# Designing a minibinder against a TerB family protein

The target was a TerB family tellurite resistance protein from Bacteroidaceae.

Target sequence: MIFTGQELSAILKMAMAIAASDGHISSEETALMAIELMRFGVDEEKTKIISSKAANLDFAEACVTISKMTNEEKKYVTAYLGTIICADGKIEDSEIKTWALVTTICDLPKMSLREAIELMGKL

Starting binder sequence: QAVVVKSSEDVVAALLGFRGHIPAEARGKDLDETVRLFRRRRLERMRRRLEDNDDYYDDRARKAARQ

Predicted structure:
């Protein structure tokens, strides 16, 4: 599974939106974001470009980019975002609500948090 | 330790900070294998926490799956 820089920035934008929904981000959430970018072969310079783009990307633009992905890519996105919610062991209602909203708006498949972690483990 | 997020730039800085320390943690080992190991350990920790938590989290997961 291969994503473009624009796709990775859109995914990261949504991860930031979920993680920051309660006004705080944990080191485990940022660690997972960094790990996934590295797993996709993103070097340090591209990490700076992609993460800065995500920070400045419009929510609607990110949503359009994600909604055009294949069904298999969308399953990964839903699972990745769900796993962000679980990263530090503190699962907040605001994060679950934001995950549900993003899933609906971006036309992503729904899954449970358990299913999200299981899918991430297979990839 | 949670960080107060005042802007998306705070998230970027934290992400880049973590990314910058990975080569040192590899200690000369294959970088890709080190990343895969860190990923596997974190995912397993998350899975165990869900299994060990009360019915609250399991009930929320069941409700989400029914939609």
């Amino acid at each position: 599974m291969i994503f473009t820089g624009q796709e990775l920035s859109a995914i990261l934008k949504m991860a930031m939106a979920i993680a920051a929904s309660d006004g705080h981000i944990s080191s485990e959430e940022t660690a997972l974001m960094a790990i996934e970018l590295m797993r996709f072969g993103v070097d340090e310079e591209k990490t700076k470009i992609i993460s800065s783009k995500a920070a400045n990307l419009d929510f609607a633009e990110a949503c359009v980019t994600i909604s055009k992905m294949t069904n298999e890519e969308k399953k990964y996105v839903t699972a990745y975002l769900g796993t962000i919610i679980c990263a530090d062991g503190k699962i907040e209602d605001s994060e679950i609500k934001t995950w549900a909203l993003v899933t609906t708006i971006c036309d992503l498949p729904k899954m449970s948090l358990r299913e999200a972690i299981e899918l991430m483990g297979k990839l | 330790q949670a960080v107060v997020v005042k802007s998306s730039e705070d998230v970027v800085a934290a992400l880049l900070g973590f990314r910058g320390h990975i080569p040192a943690e590899a200690r000369g080992k294959d970088l890709d294998e080190t990343v895969r190991l860190f990923r596997r350990r974190r995912l397993e920790r998350m899975r165990r926490r869900l299994e060990d938590n009360d019915d609250y989290y399991d009930d929320r997961a069941r409700k989400a799956a029914r939609q």

All structures and effects on binding here were computed, not measured, with each verdict resting on how a structure prediction model rated the interface.

Trial 1 made E9Q/V35I, which scored level with the starting design. The binder's Gln9 only grazed the target, as Glu9 had, and its Ile35 rested against target Met38 just as valine did. The starting design remained the template, the running best on which each trial was built and which only a better-scoring variant replaced.

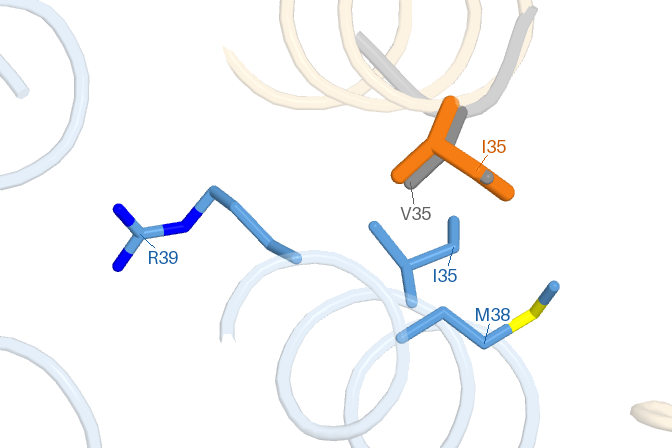
V35I is shown with the old side chain in gray, the new one in orange, and target Ile35, Met38 and Arg39 in blue. Dashes in these pictures mark polar contacts in a single prediction; some don't hold up in repeat predictions, and the text doesn't count them.

Trial 2, V35I/D55K/D58P, left predicted affinity about the same. Binder Ile35 reached target Arg39 as well as Met38. Farther along the binder's second helix, position 55 had no lasting contact before or after, and Asp58 had only brushed target Arg114, so there may have been little to lose.

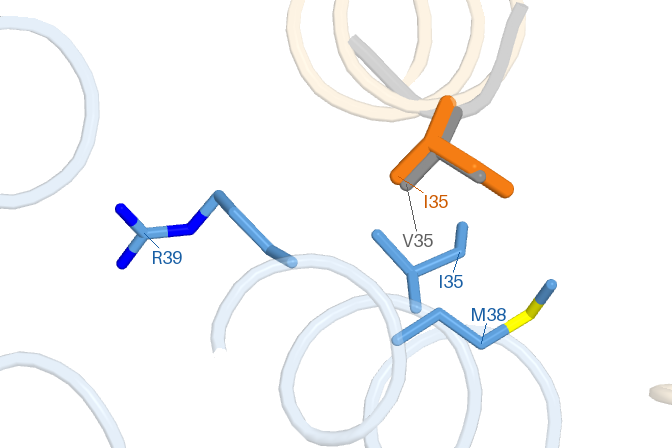
V35I is shown beside target Ile35, Met38 and Arg39.

Trial 3 combined A14L/L16A/V35P and scored far below the template. The variant could not be placed reliably on the target. In the template, binder Ala14 lay against target Thr30, Leu16 against Thr47 and Lys48, and Val35 against Met38. Crowding at position 14, lost packing at 16 and a helix-breaking proline at 35 were all plausible causes.

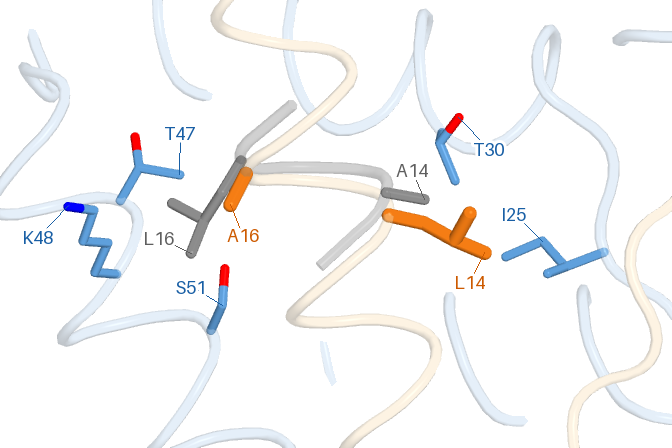
L16A and A14L are shown with target Ile25, Thr30, Thr47, Lys48 and Ser51.

In trial 4, V3I/E9D made no real difference to the prediction. In the binder's opening loop, Ile3 kept valine's backbone hydrogen bond to target Ile25 and added packing against it, while position 9 lost its faint touch on target Asn56. A bond between backbones needs no particular side chain, which may explain the tolerance at position 3.

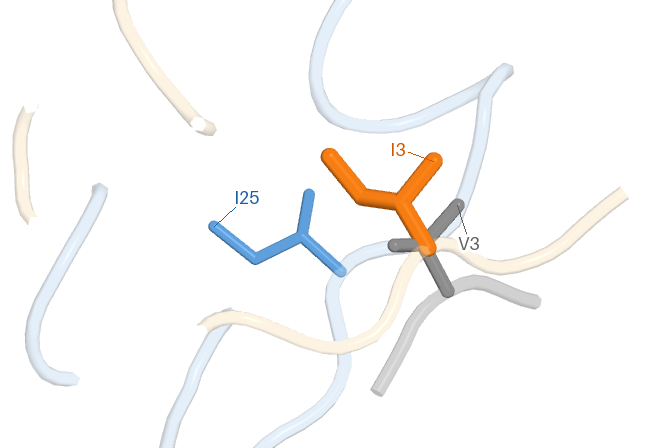
V3I is shown next to target Ile25.

Trial 5 tried V3I/R60W and came out even with the template. Binder Ile3 again held the backbone bond. Binder Arg60 had formed a salt bridge with target Asp93 and leaned on Ile96, whereas tryptophan lay across Glu92, Asp93 and Ile96. The broad ring may have made up for the lost charge pair.

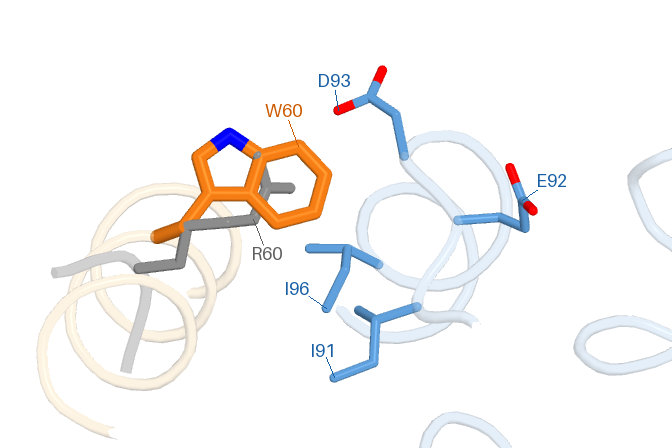
R60W is shown with target Ile91, Glu92, Asp93 and Ile96.

With L16T/L50E/D58Q in trial 6, predicted affinity was far lower, and no dependable binding arrangement emerged. Binder Leu50 had nestled among target Leu113, Arg114 and Ile117, a largely nonpolar patch where burying a glutamate would probably be costly. Threonine at binder position 16 also offered less surface to target Thr47 and Lys48 and suits a helix less well than leucine, so the blame could not be assigned to one substitution.

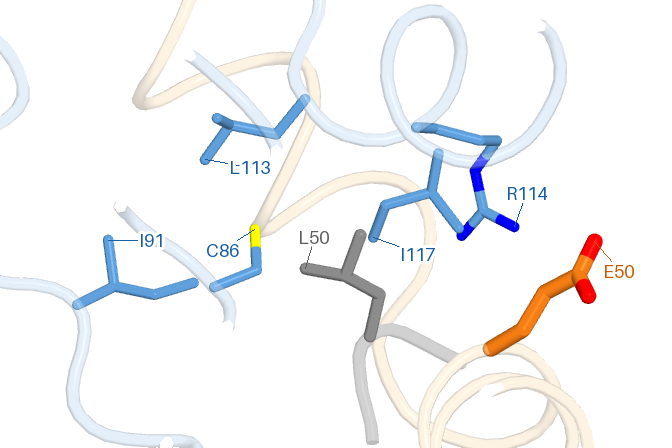
L50E, laid onto the earlier design's pose, is shown with target Leu113, Arg114 and Ile117.

Trial 7, V35G/M46T, came out behind in the prediction. Binder Gly35 only skimmed target Met38, where valine had packed. Binder Met46 had stretched across target Thr83, Cys86, Ala87 and Ile117, but threonine packed only against Cys86, with a hydrogen bond to the Ala87 backbone. Both substitutions removed nonpolar surface and may have loosened the helix, and the new bond apparently did not compensate.

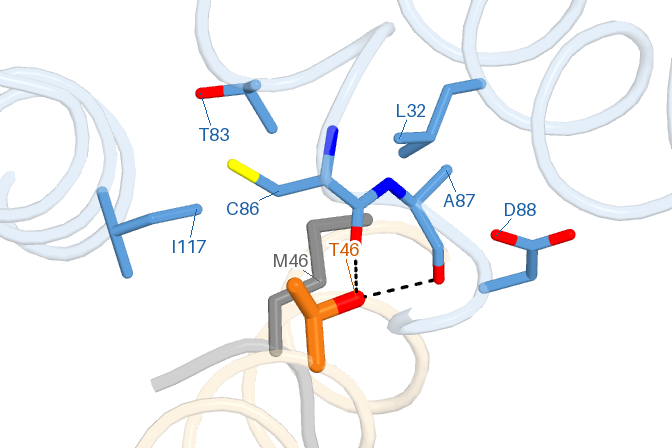
M46T is shown among target Thr83, Cys86, Ala87 and Ile117.

Trial 8 introduced V3I/R19M/R42A and was predicted to bind about as well as the template. On the binder's first helix, Met19 gave up arginine's hydrogen bond to the target Val42 backbone and its contact with Asp43, kept Met38 and Glu44, and added Ala34 and Thr47. Binder Ile3 behaved as in trial 4. Meanwhile, target Glu28 lost its salt bridges to binder positions 42 and 45. A gain and a loss may have cancelled, or each may have been small.

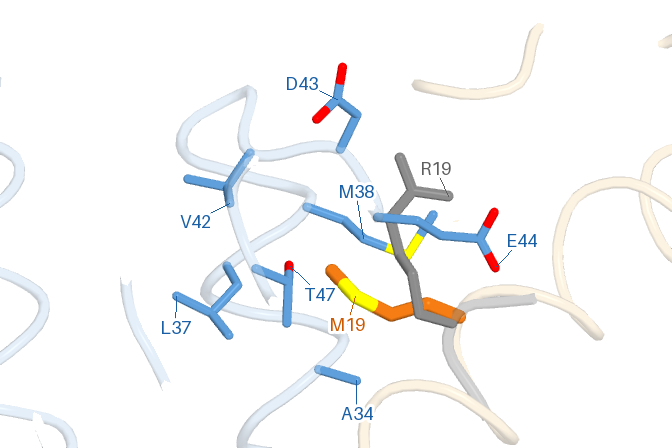
R19M is shown with target Ala34, Met38, Val42, Asp43, Glu44 and Thr47.

In trial 9, A2I/R45Q/E51S scored on a par with the template. Binder positions 2 and 51 stayed at the fringe of the interface. Gln45 made no lasting contact, the binder shifted, and its Arg42 also let go of target Glu28. New contacts, including a salt bridge from binder Asp52 to target Arg114, may have offset those losses.

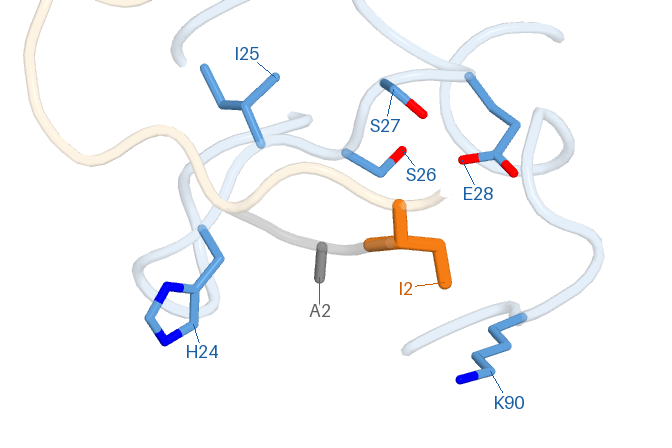
A2I is shown near target Ile25, Ser26 and Lys90.

The variant in trial 10, V5N/L15Q/F18L, was expected to be a weaker binder. Binder Leu15 had sat among target Leu12, Met33, Ala34 and Leu37, but glutamine hardly reached Ala34. Binder Phe18 had covered target Ala31, Ala34 and Ile35, and leucine held on to none of them. Binder Asn5 also came away from the target loop, and the whole binder moved. A polar or smaller side chain probably suited this greasy surface poorly, though no substitution was tested alone.

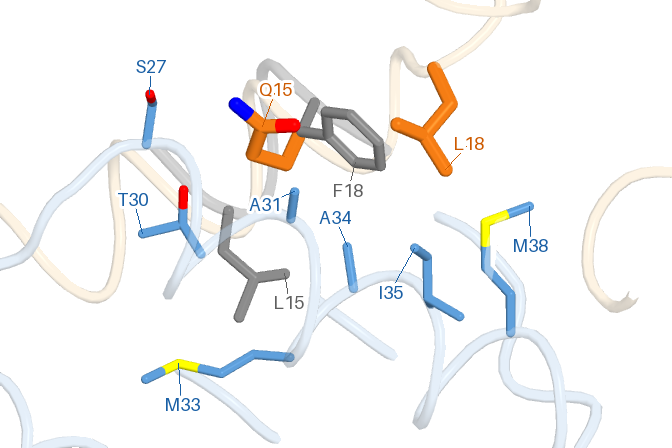
L15Q and F18L are shown with target Ala31, Met33, Ala34 and Ile35.

Trial 11, E9K/V35P/R49A, fell far behind in the prediction, leaving no trustworthy complex to inspect. Binder Glu9 had been peripheral, Val35 had rested on target Met38, and Arg49 on target Gly89. Proline at position 35 was the natural suspect, since it interrupts a helix's backbone hydrogen bonds and also featured in trial 3, but it had company both times.

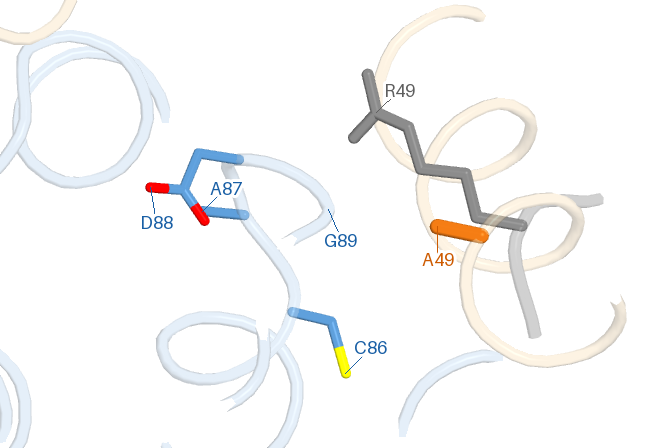
R49A is shown beside target Cys86, Ala87, Asp88 and Gly89.

Trial 12 paired A2Y/M46D and was predicted to bind far worse. Its placement on the target was uncertain. Binder Ala2 had scarcely met the target, whereas Met46 had filled the mostly nonpolar site around target Cys86, Ala87 and Ile117. A short, charged aspartate there seemed the likelier cause, consistent with the decline in the variant carrying threonine.

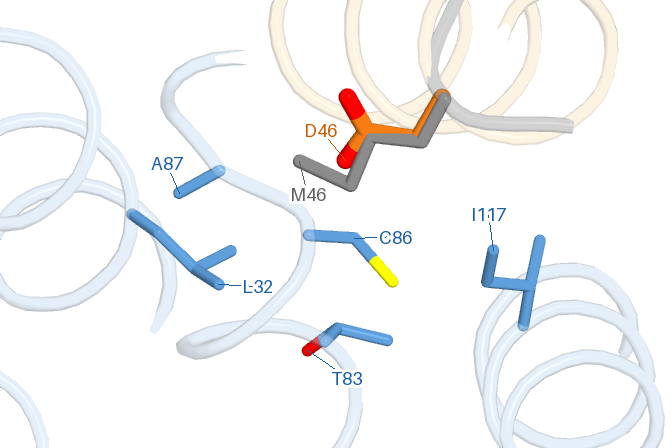
M46D is shown among target Thr83, Cys86, Ala87 and Ile117.

Predicted affinity held steady in trial 13, with V5S/V12A/L50F. Binder Ser5 lost valine's hold on target Gly23, His24 and Ile25, and Ala12 only just reached target Ser51. Binder Phe50 kept leucine's partners and added target Cys86. That patch apparently had room for a larger hydrophobic side chain, and the loop contacts at position 5 appeared dispensable in this combination.

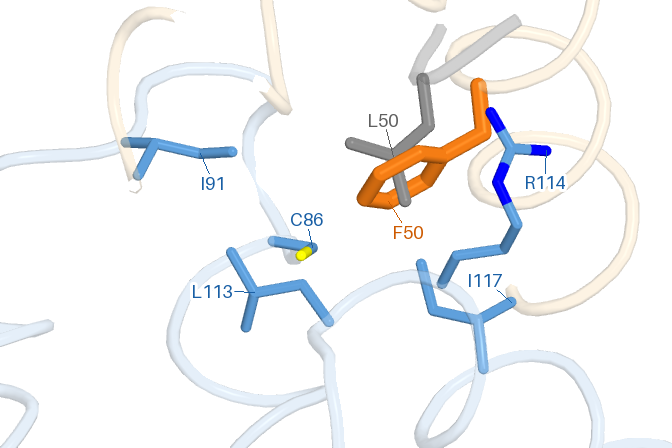
L50F is shown with target Cys86, Leu113, Arg114 and Ile117.

Trial 14 made R19M/A61T, which scored above the template. Binder Met19 traded arginine's contacts with target Val42 and Asp43 for Ala34, Leu37 and Thr47, while keeping Met38 and Glu44. Binder Thr61 merely grazed target Leu113, as alanine had. A flexible, nonpolar methionine plausibly suited its site better, and the loss of binder Arg42 may have masked that in trial 8, but a contribution from Thr61 could not be excluded. Both substitutions were carried forward as the new template.

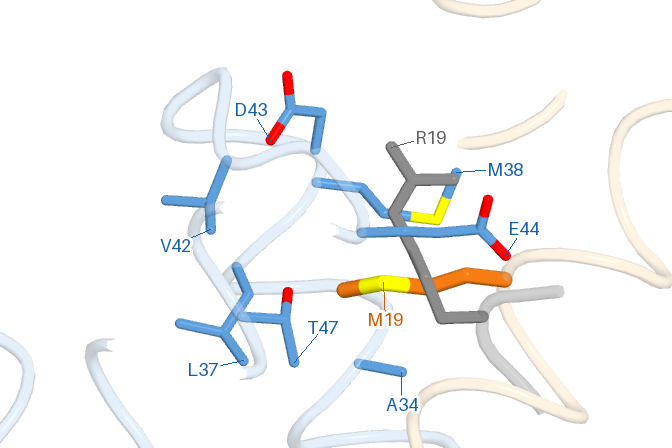
R19M is shown with target Ala34, Leu37, Met38, Glu44 and Thr47.

For V11L/R42A in trial 15, predicted affinity was lower than the new template's. Binder Leu11 kept valine's contact with target Met16 and added target Leu12, while Ala42 gave up the salt bridge to target Glu28. A cost for removing that arginine would fit trial 8, although the bulkier leucine might also have fitted awkwardly. Neither substitution was kept.

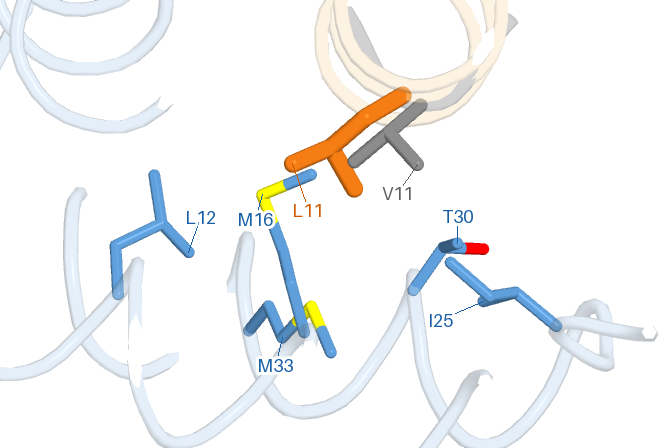
V11L is shown near target Leu12, Met16 and Ile25.

Trial 16, A2T/V12L/P23R, came out ahead in the prediction. Binder Leu12 extended beyond valine's partner, target Ser51, to Thr47 and Lys48. Binder Pro23 had made no lasting contact, but arginine lay along target Met38 and formed a salt bridge with Glu44, using both its hydrocarbon stem and its charged tip. Binder Thr2 stayed off the target, so positions 12 and 23 were the likelier contributors, in unknown shares. All three substitutions joined the template.

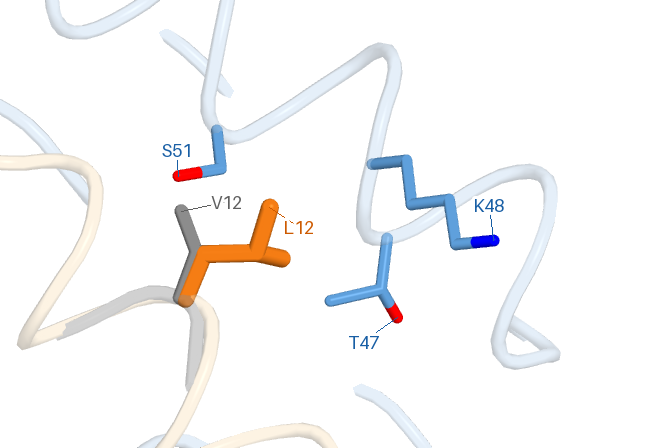
V12L is shown beside target Thr47, Lys48 and Ser51.

In trial 17, V4E/V35I scored about the same as this template and was not kept. Binder Glu4 settled against target His24, which valine had only brushed, and binder Ile35 kept the contacts with target Met38 and Arg39. As before, valine and isoleucine looked interchangeable there.

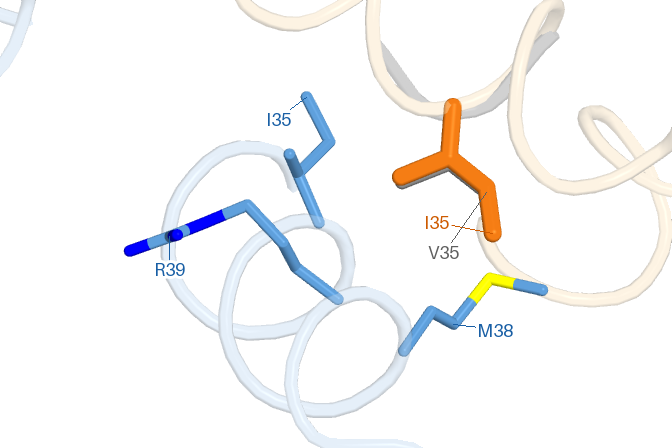
V35I is shown with target Ile35, Met38 and Arg39.

Trial 18 brought V3I/V5I/D55K, with essentially no change in predicted binding. Binder Ile3 went from a slight contact with target Ile25 to packing against Ser27, Ile5 stayed on target Ile25, and position 55 remained out of contact. Slightly larger side chains in the loop seemed to offer little.

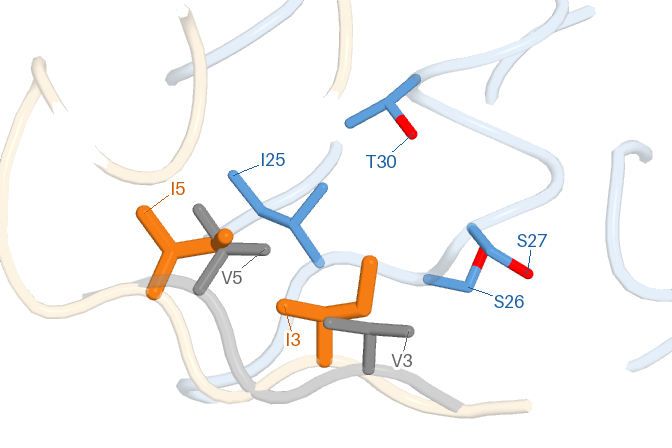
V3I and V5I are shown with target Ile25, Ser26, Ser27 and Thr30.

Trial 19, R60Y/A65R, roughly tied with the template in the prediction and was left behind. Binder Tyr60 replaced the salt bridge to target Asp93 with a hydrogen bond and packing. Binder Arg65 leaned on target Met111, where alanine had made a backbone hydrogen bond to Lys110. These looked like even exchanges.

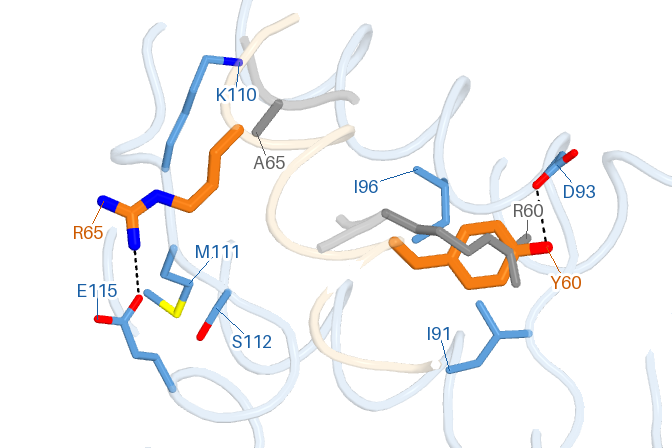
A65R and R60Y are shown near target Asp93, Ile96, Lys110 and Met111.

The best design overall came from trial 16 and carried A2T/V12L/R19M/P23R/A61T. It scored far above the starting design, and its interface was predicted with confidence.

Final binder sequence: QTVVVKSSEDVLAALLGFMGHIRAEARGKDLDETVRLFRRRRLERMRRRLEDNDDYYDDRTRKAARQ

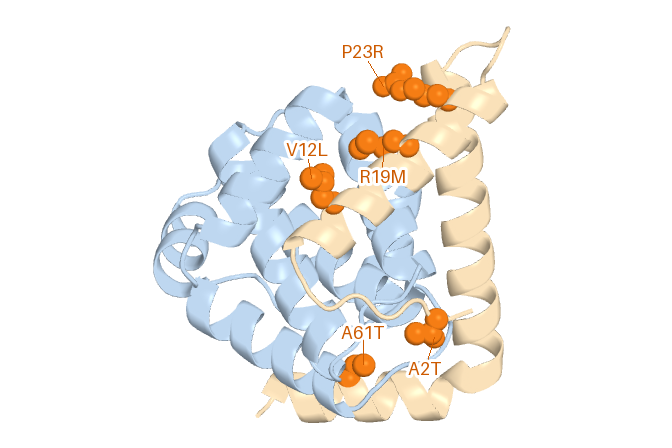
The whole final complex is shown with the target in pale blue, the binder in pale orange and the side chains that differ from the start as orange spheres.

The predictions favored, above all, broad nonpolar packing from both binder helices. On the first, Leu15, Phe18 and Met19 covered the target helix from Thr30 to Met38, while Leu12 and Leu16 reached target Thr47 and Lys48. On the second, they favored valine or isoleucine at position 35 against target Met38, methionine at 46 against target Cys86 and Ala87, and a large hydrophobic residue, leucine or phenylalanine, at 50 beside target Leu113. Because substitutions always came in groups, these preferences remained inferences.

Around that core, the favored design set arginines against the target's acidic residues: binder Arg23 with Glu44, Arg39 with Glu36, Arg42 and Arg45 with Glu28, and Arg60 with Asp93. Some of these pairs could be traded, since position 60 accepted aromatic rings and position 45 accepted glutamine, and the opening loop tolerated several changes. The predictions argued against proline or glycine at binder position 35, against short polar or charged side chains at 15, 16, 46 and 50, against shrinking Leu16 or Phe18, and, more tentatively, against removing Arg42 without a gain elsewhere.